User: A phenylalanine juts from a helix of ribosomal protein uL29, from a Deltaproteobacteria bacterium, and an antibody Fv is modelled around it.
Target: MKAREFRNMDPEQIKNEIRNLKESLFKLRFQHFTGQLDNPMKLRNTRRDLARAYTVLREKLGQKDISNKKSK
Starting Fv: VH: QVQLVETGGGLVQPGGSLRLSCEASEITSSINLLTWVRQAPGKGLEWVSLITNQGNTALSDSLKGRFTVSRDNSKNTMNLEMNSLRAGDTAVYYCARPEFKGGVLVLVWGQGTTVTVSS VL: AIQLTQSPSSLSASVGDRVTITCQATHDMTAPLNWYQQKPGKAPKLLIYDIYDLETGVPSRFSGSGFGTTFTFTISSLQPEDIATYFCHQSLLTDSIFGPGTKVEIK

This is the structural model for those sequences.
């Protein structure tokens, strides 16, 4: 999932996606640890998506306060 | 109600051996891991090892070769075999179970068992 | 490998004071961060999971925040029962990492 897809979400939607990504990441780590992970790129891609989601969430939480100040 | 009960702590001389056990209540969740975490007197928490219900293990690098973790799934019991014990191994040893909360892992802790390595 | 640091290592404050503890991670944003309270002779007790979320039954004076590699734990109004050591914690599958702890005392 690319960063622009997260930027189309509000902060609560992004938080929900982060939760889903964390659960997926745990399942993939468990599969990797037990030797059951067929495609290790899934683990890498999920970590990258999680990092992107956190970055966008941080940007949106900061941008709220800036928008309010400008309207005054 | 899930409980974790550690046993096997005691006083041992340097170079000695000790076997710790952790009994866990039957778990209905999809997470089936057990861990050992220790805390030296006045110090922080240090991860020791984990074991899956499939027998996969990981140990802290500093403890490999001296400690071994094993599990009996029929009794839902985890064991820690400690060999070549040193004064630095003196600690409270906790059994802990990872639990999913809000998409993250947190630990459910036992009460701990104390290991003292002293002349 | 992930490492956690905490500051300060100890603090002393009056009842009613705001207390702030900082946890620093070596890696950005791939692992959730939790906060535990530990009283002498007791196992750690979960207070905050996933940076922000209060565990059930935890008073609202406790809160967490953070971005990137820096995370903050706050007690908005210190109470006598809050005397304890506080740890940050990150848990992957095989890399359960703890901060060194911050001891909180009442003046």
């Amino acid at each position: 999932m690319k960063a622009r897809e997260f930027r189309n979400m509000d902060p609560e939607q992004i938080k929900n996606e982060i939760r889903n990504l964390k659960e997926s990441l745990f399942k993939l780590r468990f599969q990797h640890f037990t030797g059951q992970l067929d495609n290790p790129m899934k683990l890498r891609n999920t970590r990258r998506d999680l990092a992107r989601a956190y970055t966008v969430l941080r940007e949106k939480l900061g941008q709220k306060d800036i928008s309010n100040k400008k309207s005054k | 109600q899930v409980q974790l009960v550690e046993t096997g702590g005691g006083l041992v001389q340097p170079g000695g051996s000790l076997r710790l056990s952790c009994e866990a209540s039957e778990i209905t969740s999809s997470i089936n891991l057990l861990t050992w975490v220790r805390q030296a007197p006045g110090k922080g928490l240090e991860w020791v090892s984990l074991i899956t219900n499939q027998g996969n293990t990981a140990l802290s690098d500093s403890l490999k070769g001296r400690f071994t973790v094993s599990r009996d799934n029929s009794k839902n019991t985890m064991n820690l075999e400690m060999n070549s014990l040193r004064a630095g191994d003196t600690a409270v040893y906790y059994c802990a179970r990872p639990e999913f909360k809000g998409g993250v892992l947190v630990l459910v802790w036992g009460q701990g068992t104390t290991v003292t390595v002293s002349s | 490998a992930i490492q956690l640091t905490q500051s300060p290592s100890s603090l002393s404050a009056s009842v009613g004071d705001r207390v702030t503890i900082t946890c620093q991670a070596t890696h950005d944003m791939t692992a959730p961060l939790n906060w535990y309270q530990q009283k002498p002779g007791k196992a750690p007790k979960l207070l905050i999971y996933d940076i922000y979320d209060l565990e059930t039954g935890v008073p609202s004076r406790f809160s967490g925040s953070g971005f990137g590699t820096t995370f903050t734990f706050t007690i908005s109004s210190l109470q006598p029962e809050d005397i304890a050591t506080y740890f940050c914690h990150q848990s992957l599958l095989t890399d359960s990492i703890f901060g060194p702890g911050t001891k909180v005392e009442i003046k």
How do they meet?

Reply: That residue, F26, lies against VH I31, VH L33, VH F100, VH L105 and VL L93. Nearby F30 and F33 meet CDR-H2, and K22 forms a salt bridge with VL D50. Binder residues carry VH or VL, unlabelled ones are the target's, and numbering is sequential along each chain. Every structure and binding outcome here is computed rather than measured.

User: If we introduce VH N53->T + VH N56->G + VH G103->F, should we expect the binder to improve?

Reply: No, expect a decline. VH N56 originally rests against F33 and T34, VH N53 grazes F30, and VH G103 skims R19 and K22. The variant has no reliable pose, so lost packing and crowding by the new ring are only possibilities. The starting design remains the incumbent, the best so far and the base for each variant.

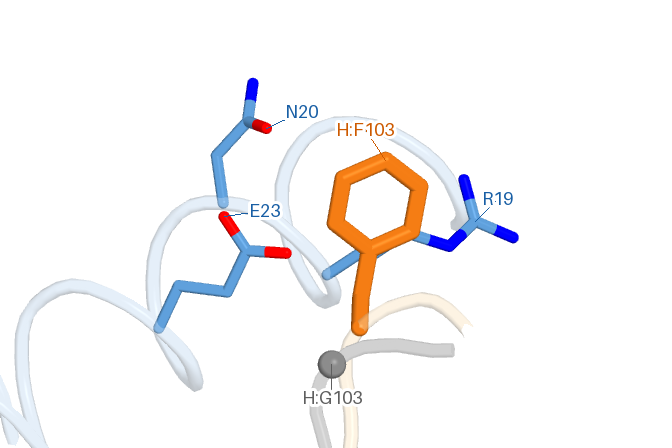
VH G103->F overlaid on the earlier pose, with the old residue gray, the new orange, and target R19, N20 and E23 blue. Throughout, dashed lines are the polar contacts of just the one model drawn; the text goes by what most predictions agree on, which may be fewer bonds.

User: Would you expect VL D53->E to loosen this binder's hold?

Reply: No, the predicted hold is unchanged. This CDR-L2 residue keeps its charge and makes no lasting target contact at either length. The incumbent stays.

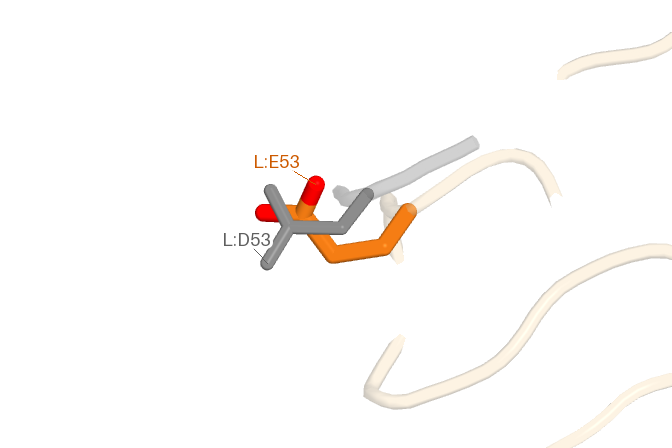
VL D53->E, with no target residue close enough to draw.

User: Would a VH I31->V + VH L50->I + VL L93->Y variant lose grip?

Reply: Yes, its predicted grip loosens. In the incumbent, VH I31 meets F26, VH L50 meets F33, and VL L93 nestles among F26, R29, F30 and F33. Tyrosine may be too bulky there, but with no dependable pose and simultaneous mutations, the cause stays open.

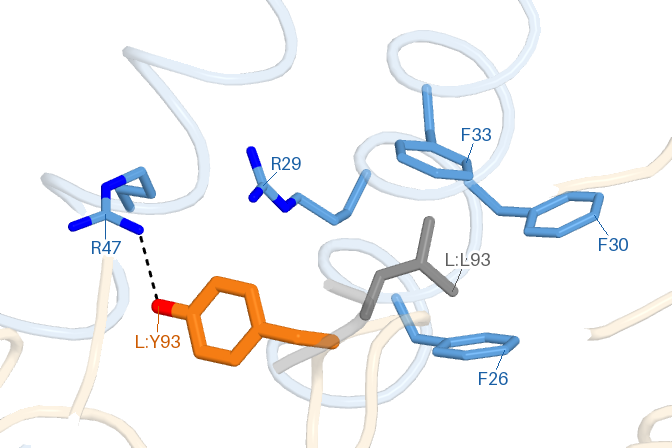
VL L93->Y among target F26, R29, F30, F33 and R47.

User: Would you expect VH F100->L to destabilise the complex?

Reply: No, the complex is predicted to be stabilised. Both side chains lean on F26 from CDR-H3, so the contacts alone don't explain it. Perhaps the smaller, flexible leucine fits that ring more comfortably. This variant becomes the incumbent.

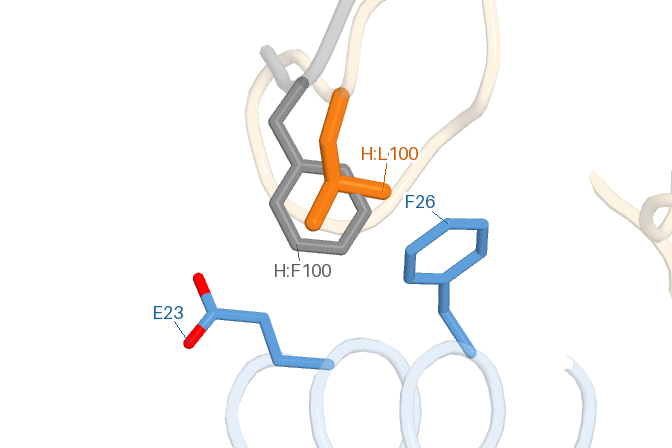
VH F100->L beside target E23 and F26.

User: What does VH G102->N + VH L105->V do to binding?

Reply: It weakens predicted binding. VH N102 only brushes R19, like the glycine, and VH V105 still reaches F26. The shorter valine may cover the ring less well, or CDR-H3 may miss glycine's flexibility. Neither mutation is kept.

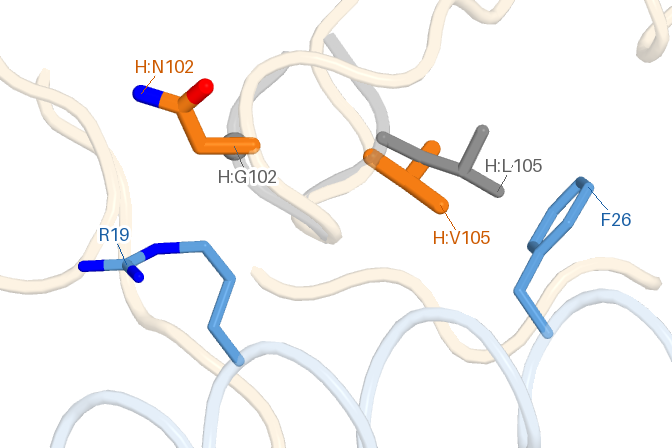
VH L105->V and VH G102->N with target R19 and F26.

User: Should we expect VH L33->I + VH G103->R to improve the binder?

Reply: No, expect a steep decline. VH L33 in CDR-H1 lies against F26 and F30, while VH G103 skirts K22 and E23. No trustworthy pose emerges for the variant. Isoleucine's branching could disturb the ring packing, and arginine brings bulk and positive charge near K22.

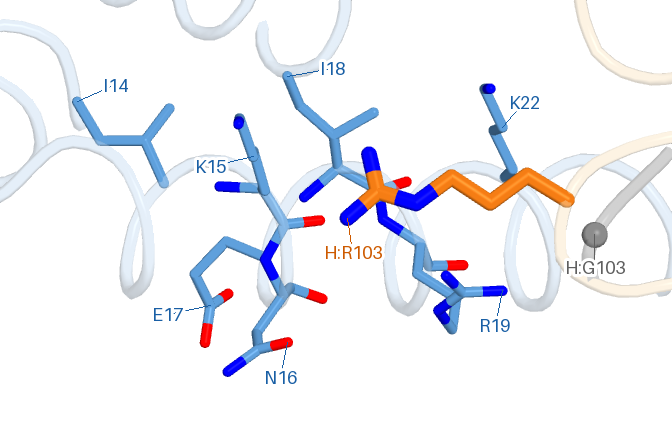
VH G103->R overlaid on the earlier pose, near target residues including I18, R19 and K22.

User: Would VH L33->V + VH G102->M loosen the hold?

Reply: Yes, the modelled hold loosens. VH V33 keeps F30 but loses F26, while VH M102 settles against R19. Elsewhere, VH Q54 slips off T34 and VL L93 off R29. Added contact at the rim apparently fails to offset these losses.

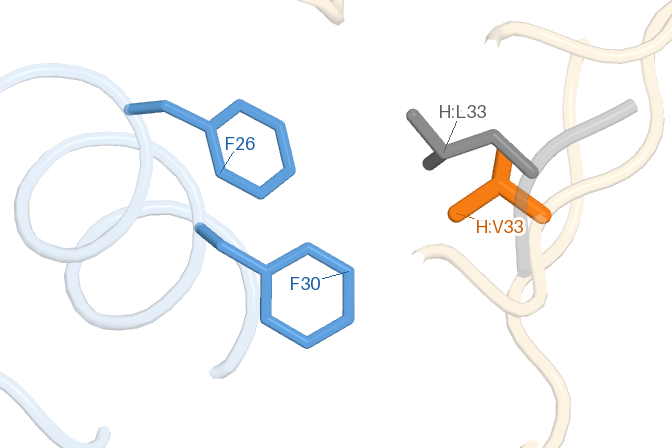
VH L33->V beside target F26 and F30.

User: If the VH T52->I variant were made, would it lose grip?

Reply: Yes, its grip is expected to loosen. Isoleucine contacts F30 and F33 just as threonine does, but its CDR-H2 neighbour VH Q54 loses both its packing against T34 and its hydrogen bond to Q36. The extra bulk may displace the loop.

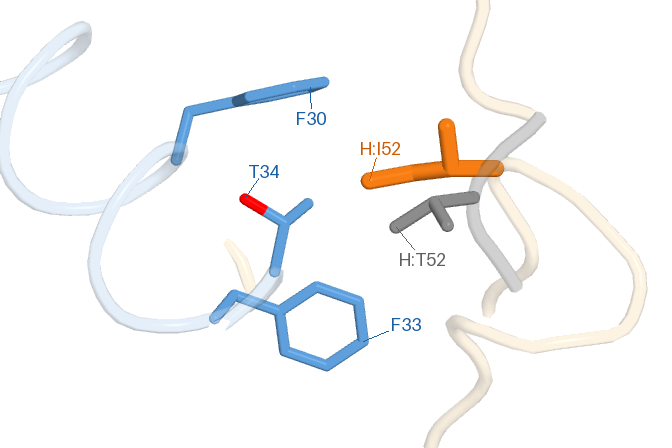
VH T52->I with target F30, F33 and T34.

User: Would VH L100->V + VH G103->H destabilise the complex?

Reply: Yes, the prediction is severe destabilisation. The incumbent has VH L100 on F26 and VH G103 just reaching K22 and E23, but the variant cannot be placed with confidence. Valine may be too short, though the same loss of pose accompanies the earlier replacements of VH G103.

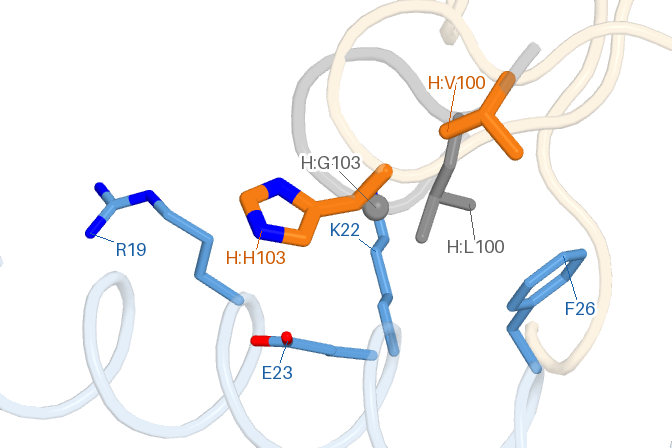
VH G103->H and VH L100->V with target R19, K22, E23 and F26.

User: What does VH I31->Y + VL P32->S do to binding?

Reply: It strengthens predicted binding. Where isoleucine meets only F26, VH Y31 spans F26 and F30, plausibly because a broad aromatic ring suits these neighbouring phenylalanines. VL S32 also edges up to K22, which proline does not steadily reach. Either could be responsible, and both enter the incumbent.

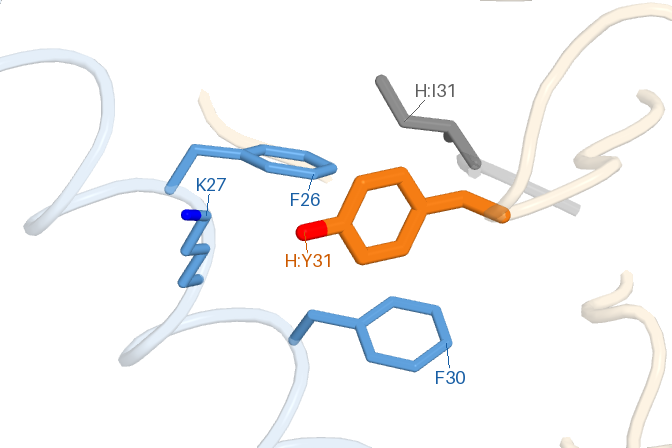
VH I31->Y beside target F26, K27 and F30.

User: If we introduce VH N32->D + VH V104->A + VL T30->L, should the binder improve?

Reply: Yes, improvement is expected. VH D32 gains a faint touch on F30, and VH A104 gives up valine's faint touch on K22. VL L30 covers target L50 and A51 as threonine does, but may suit that nonpolar patch better. Elsewhere, VH Y31 gains K27, VH L33 gains F26 and VH L100 gains E23, suggesting closer seating overall. No mutation earns sole credit, and all join the incumbent.

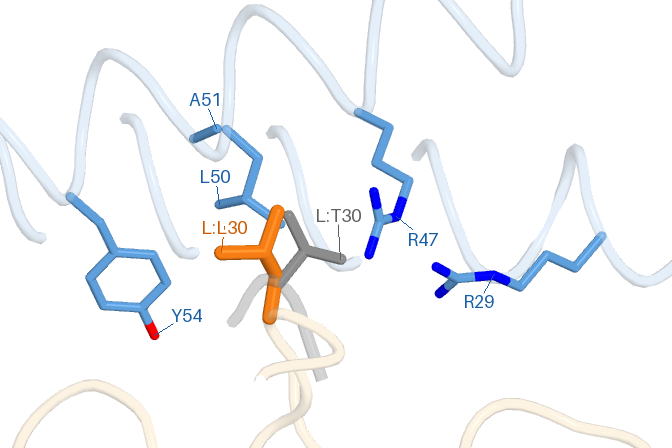
VL T30->L with target R29, R47, L50, A51 and Y54.

User: Would you expect VL M29->N + VL D53->E to loosen the hold?

Reply: No, the computed hold is about the same. VL N29 grazes R47 as methionine does. VL E53 now forms a salt bridge with R19, but an exposed ion pair may barely repay the cost of shedding water. The incumbent stays.

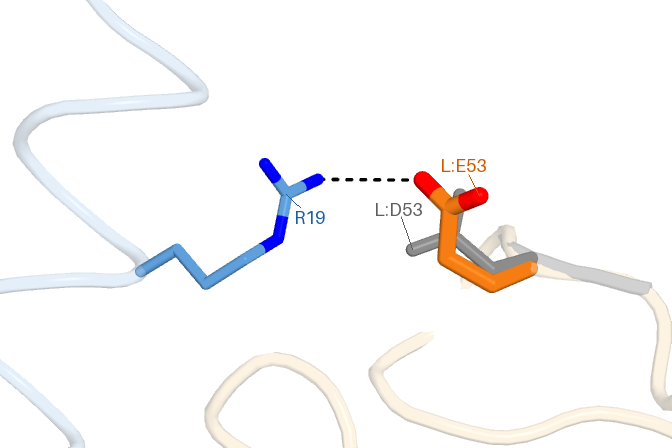
VL D53->E beside target R19.

User: Would the VH Q54->R variant lose grip?

Reply: No, its predicted grip stays the same. Arginine preserves the T34 contact and the hydrogen bond to Q36, and adds packing against Q36. Either long polar side chain seems to serve, and the incumbent keeps glutamine.

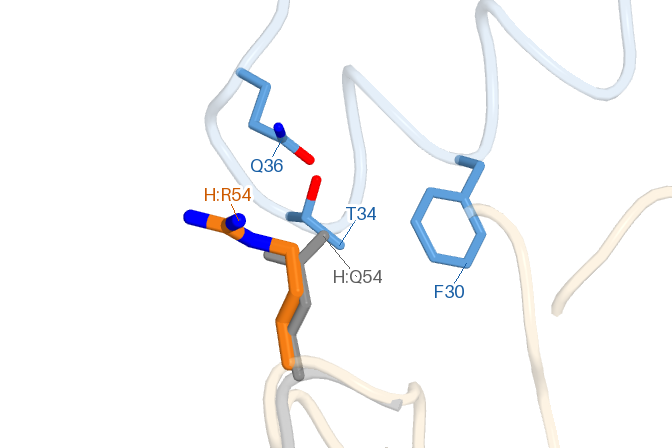
VH Q54->R with target F30, T34 and Q36.

User: Would you expect VH D32->N + VH T52->S to destabilise the complex?

Reply: No, predicted stability holds level. The reversion removes a marginal touch on F30, VH S52 keeps F33 but releases F30, and VL L93 also leaves F30. Other residues around that ring may cover it sufficiently. Neither mutation is carried forward.

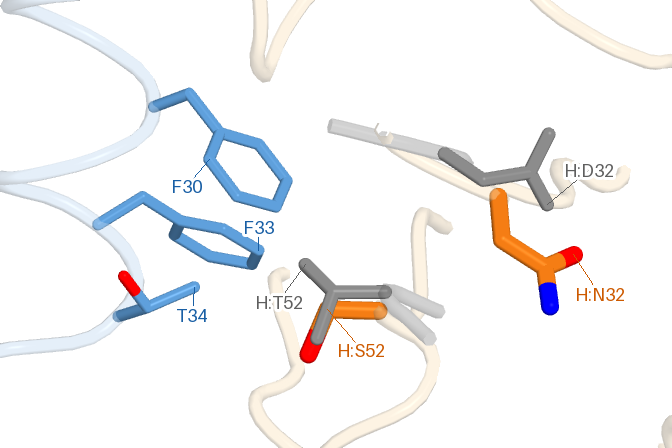
VH T52->S and VH D32->N with target F30, F33 and T34.

User: What does VH S30->G + VH T52->S + VH Q54->R do to binding?

Reply: Nothing notable; modelled binding holds steady. VH G30 skims F30 as serine does, and VH S52 this time retains both F30 and F33. VH R54 lies against T34 and Q36 without the hydrogen bond, while VH L33 picks up F33. These small exchanges may cancel, and the incumbent stands.

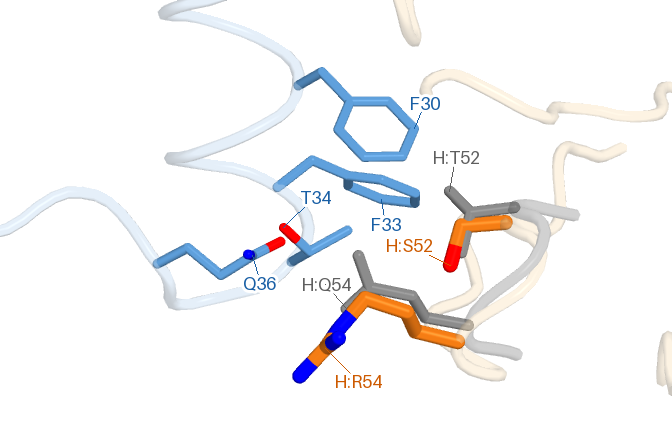
VH T52->S and VH Q54->R with target F30, F33, T34 and Q36.

User: Should we expect improvement from VH S30->G + VH Q54->R + VL M29->N?

Reply: No, expect no meaningful change. VH G30 and VL N29 keep their light touches on F30 and R47, respectively, and VH R54 again trades the Q36 hydrogen bond for packing. These rim positions appear tolerant, and nothing is adopted.

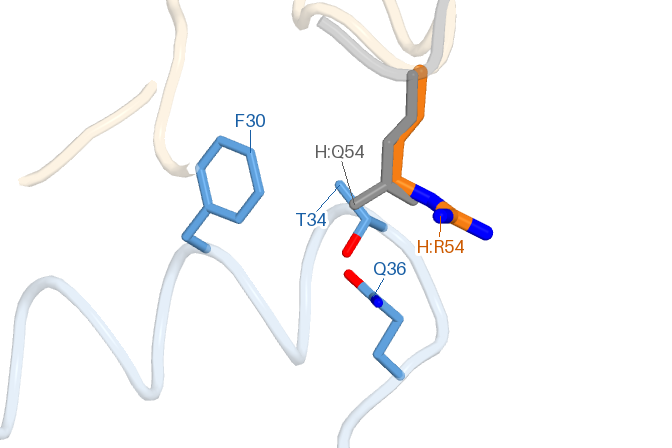
VH Q54->R near target F30, T34 and Q36.

User: Would VH T57->V + VH L105->Y + VL S32->N loosen the hold?

Reply: Yes, the predicted hold loosens sharply. VH V57 still only brushes F33. VH Y105 stays on F26 and adds a hydrogen bond to its backbone, while VL N32 keeps the hydrogen bond to K22 and adds another to Y54. However, VH L33 loses F26, VL F67 loses Y54 and VL L93 loses F33. The larger side chains may make their bonds at the expense of more valuable packing.

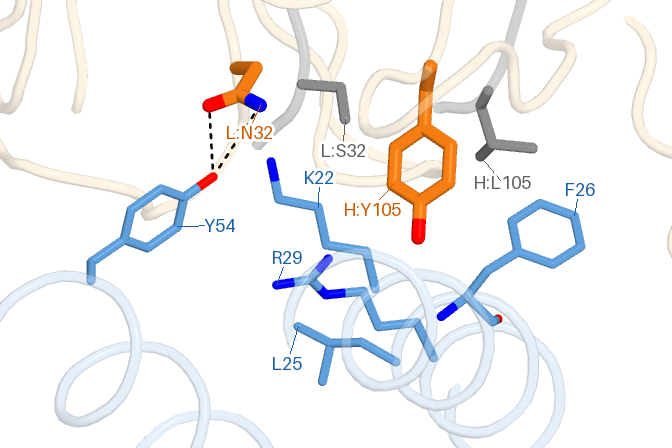
VH L105->Y and VL S32->N with target K22, L25, F26, R29 and Y54.

User: Would a VH T57->F + VH G103->Q variant lose grip?

Reply: Yes, its grip is predicted to loosen greatly. VH F57, like threonine, scarcely reaches F33. VH Q103 turns glycine's glancing contacts into packing against R19 and K22 and a hydrogen bond to R19, but VH L100 loses E23. Glutamine may push CDR-H3 out of position, although its effect is not isolated.

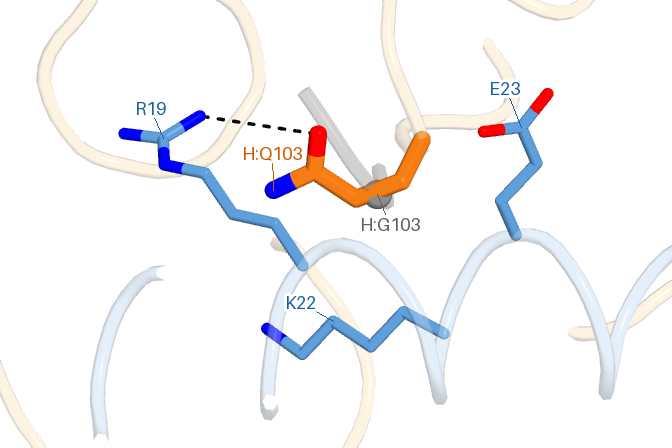
VH G103->Q with target R19, K22 and E23.

User: Which design comes out best?

Reply: The incumbent carrying VH I31->Y + VH N32->D + VH F100->L + VH V104->A + VL T30->L + VL P32->S. It is predicted to bind far better than the start, with moderate confidence in its modelled interface.
Final Fv: VH: QVQLVETGGGLVQPGGSLRLSCEASEITSSYDLLTWVRQAPGKGLEWVSLITNQGNTALSDSLKGRFTVSRDNSKNTMNLEMNSLRAGDTAVYYCARPELKGGALVLVWGQGTTVTVSS VL: AIQLTQSPSSLSASVGDRVTITCQATHDMLASLNWYQQKPGKAPKLLIYDIYDLETGVPSRFSGSGFGTTFTFTISSLQPEDIATYFCHQSLLTDSIFGPGTKVEIK

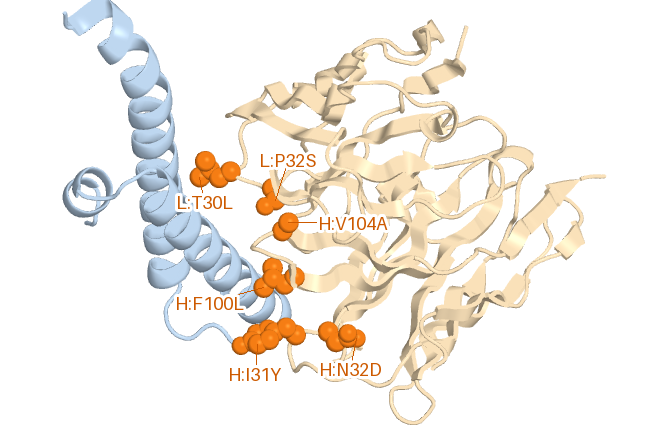
The whole final complex, with the target pale blue, the binder pale orange, and side chains that differ from the start as orange spheres.

User: What does this target want from a binder?

Reply: The predictions favor a fitted, largely nonpolar cover for F26, F30 and F33. Leucines at VH 33, VH 100, VH 105 and VL 93 surround F26, with leucine over phenylalanine at VH 100 the only gain traced to a single mutation. Aromatic VH Y31 spans F26, K27 and F30 and hydrogen-bonds to Q31. VH 52 suits a small threonine or serine, enclosing F33 alongside VH L50, VH N56, VH A58, VL L93 and VL T94.

Around that core, the favored design meets K22 with acidic VL D50 and polar VL S32, and reaches T34 and Q36 with a long polar side chain at VH 54. Hydrophobic VL L30 covers target L50 and A51, while framework VL F67 lies along Y54, L57, R58 and L61.

The predictions argue against isoleucine at VH 52 and, less directly because those mutations come in groups, against replacing the core leucines or the glycines at VH 102 and VH 103. They also disfavor gaining hydrogen bonds or rim contacts at the cost of packing around the phenylalanines.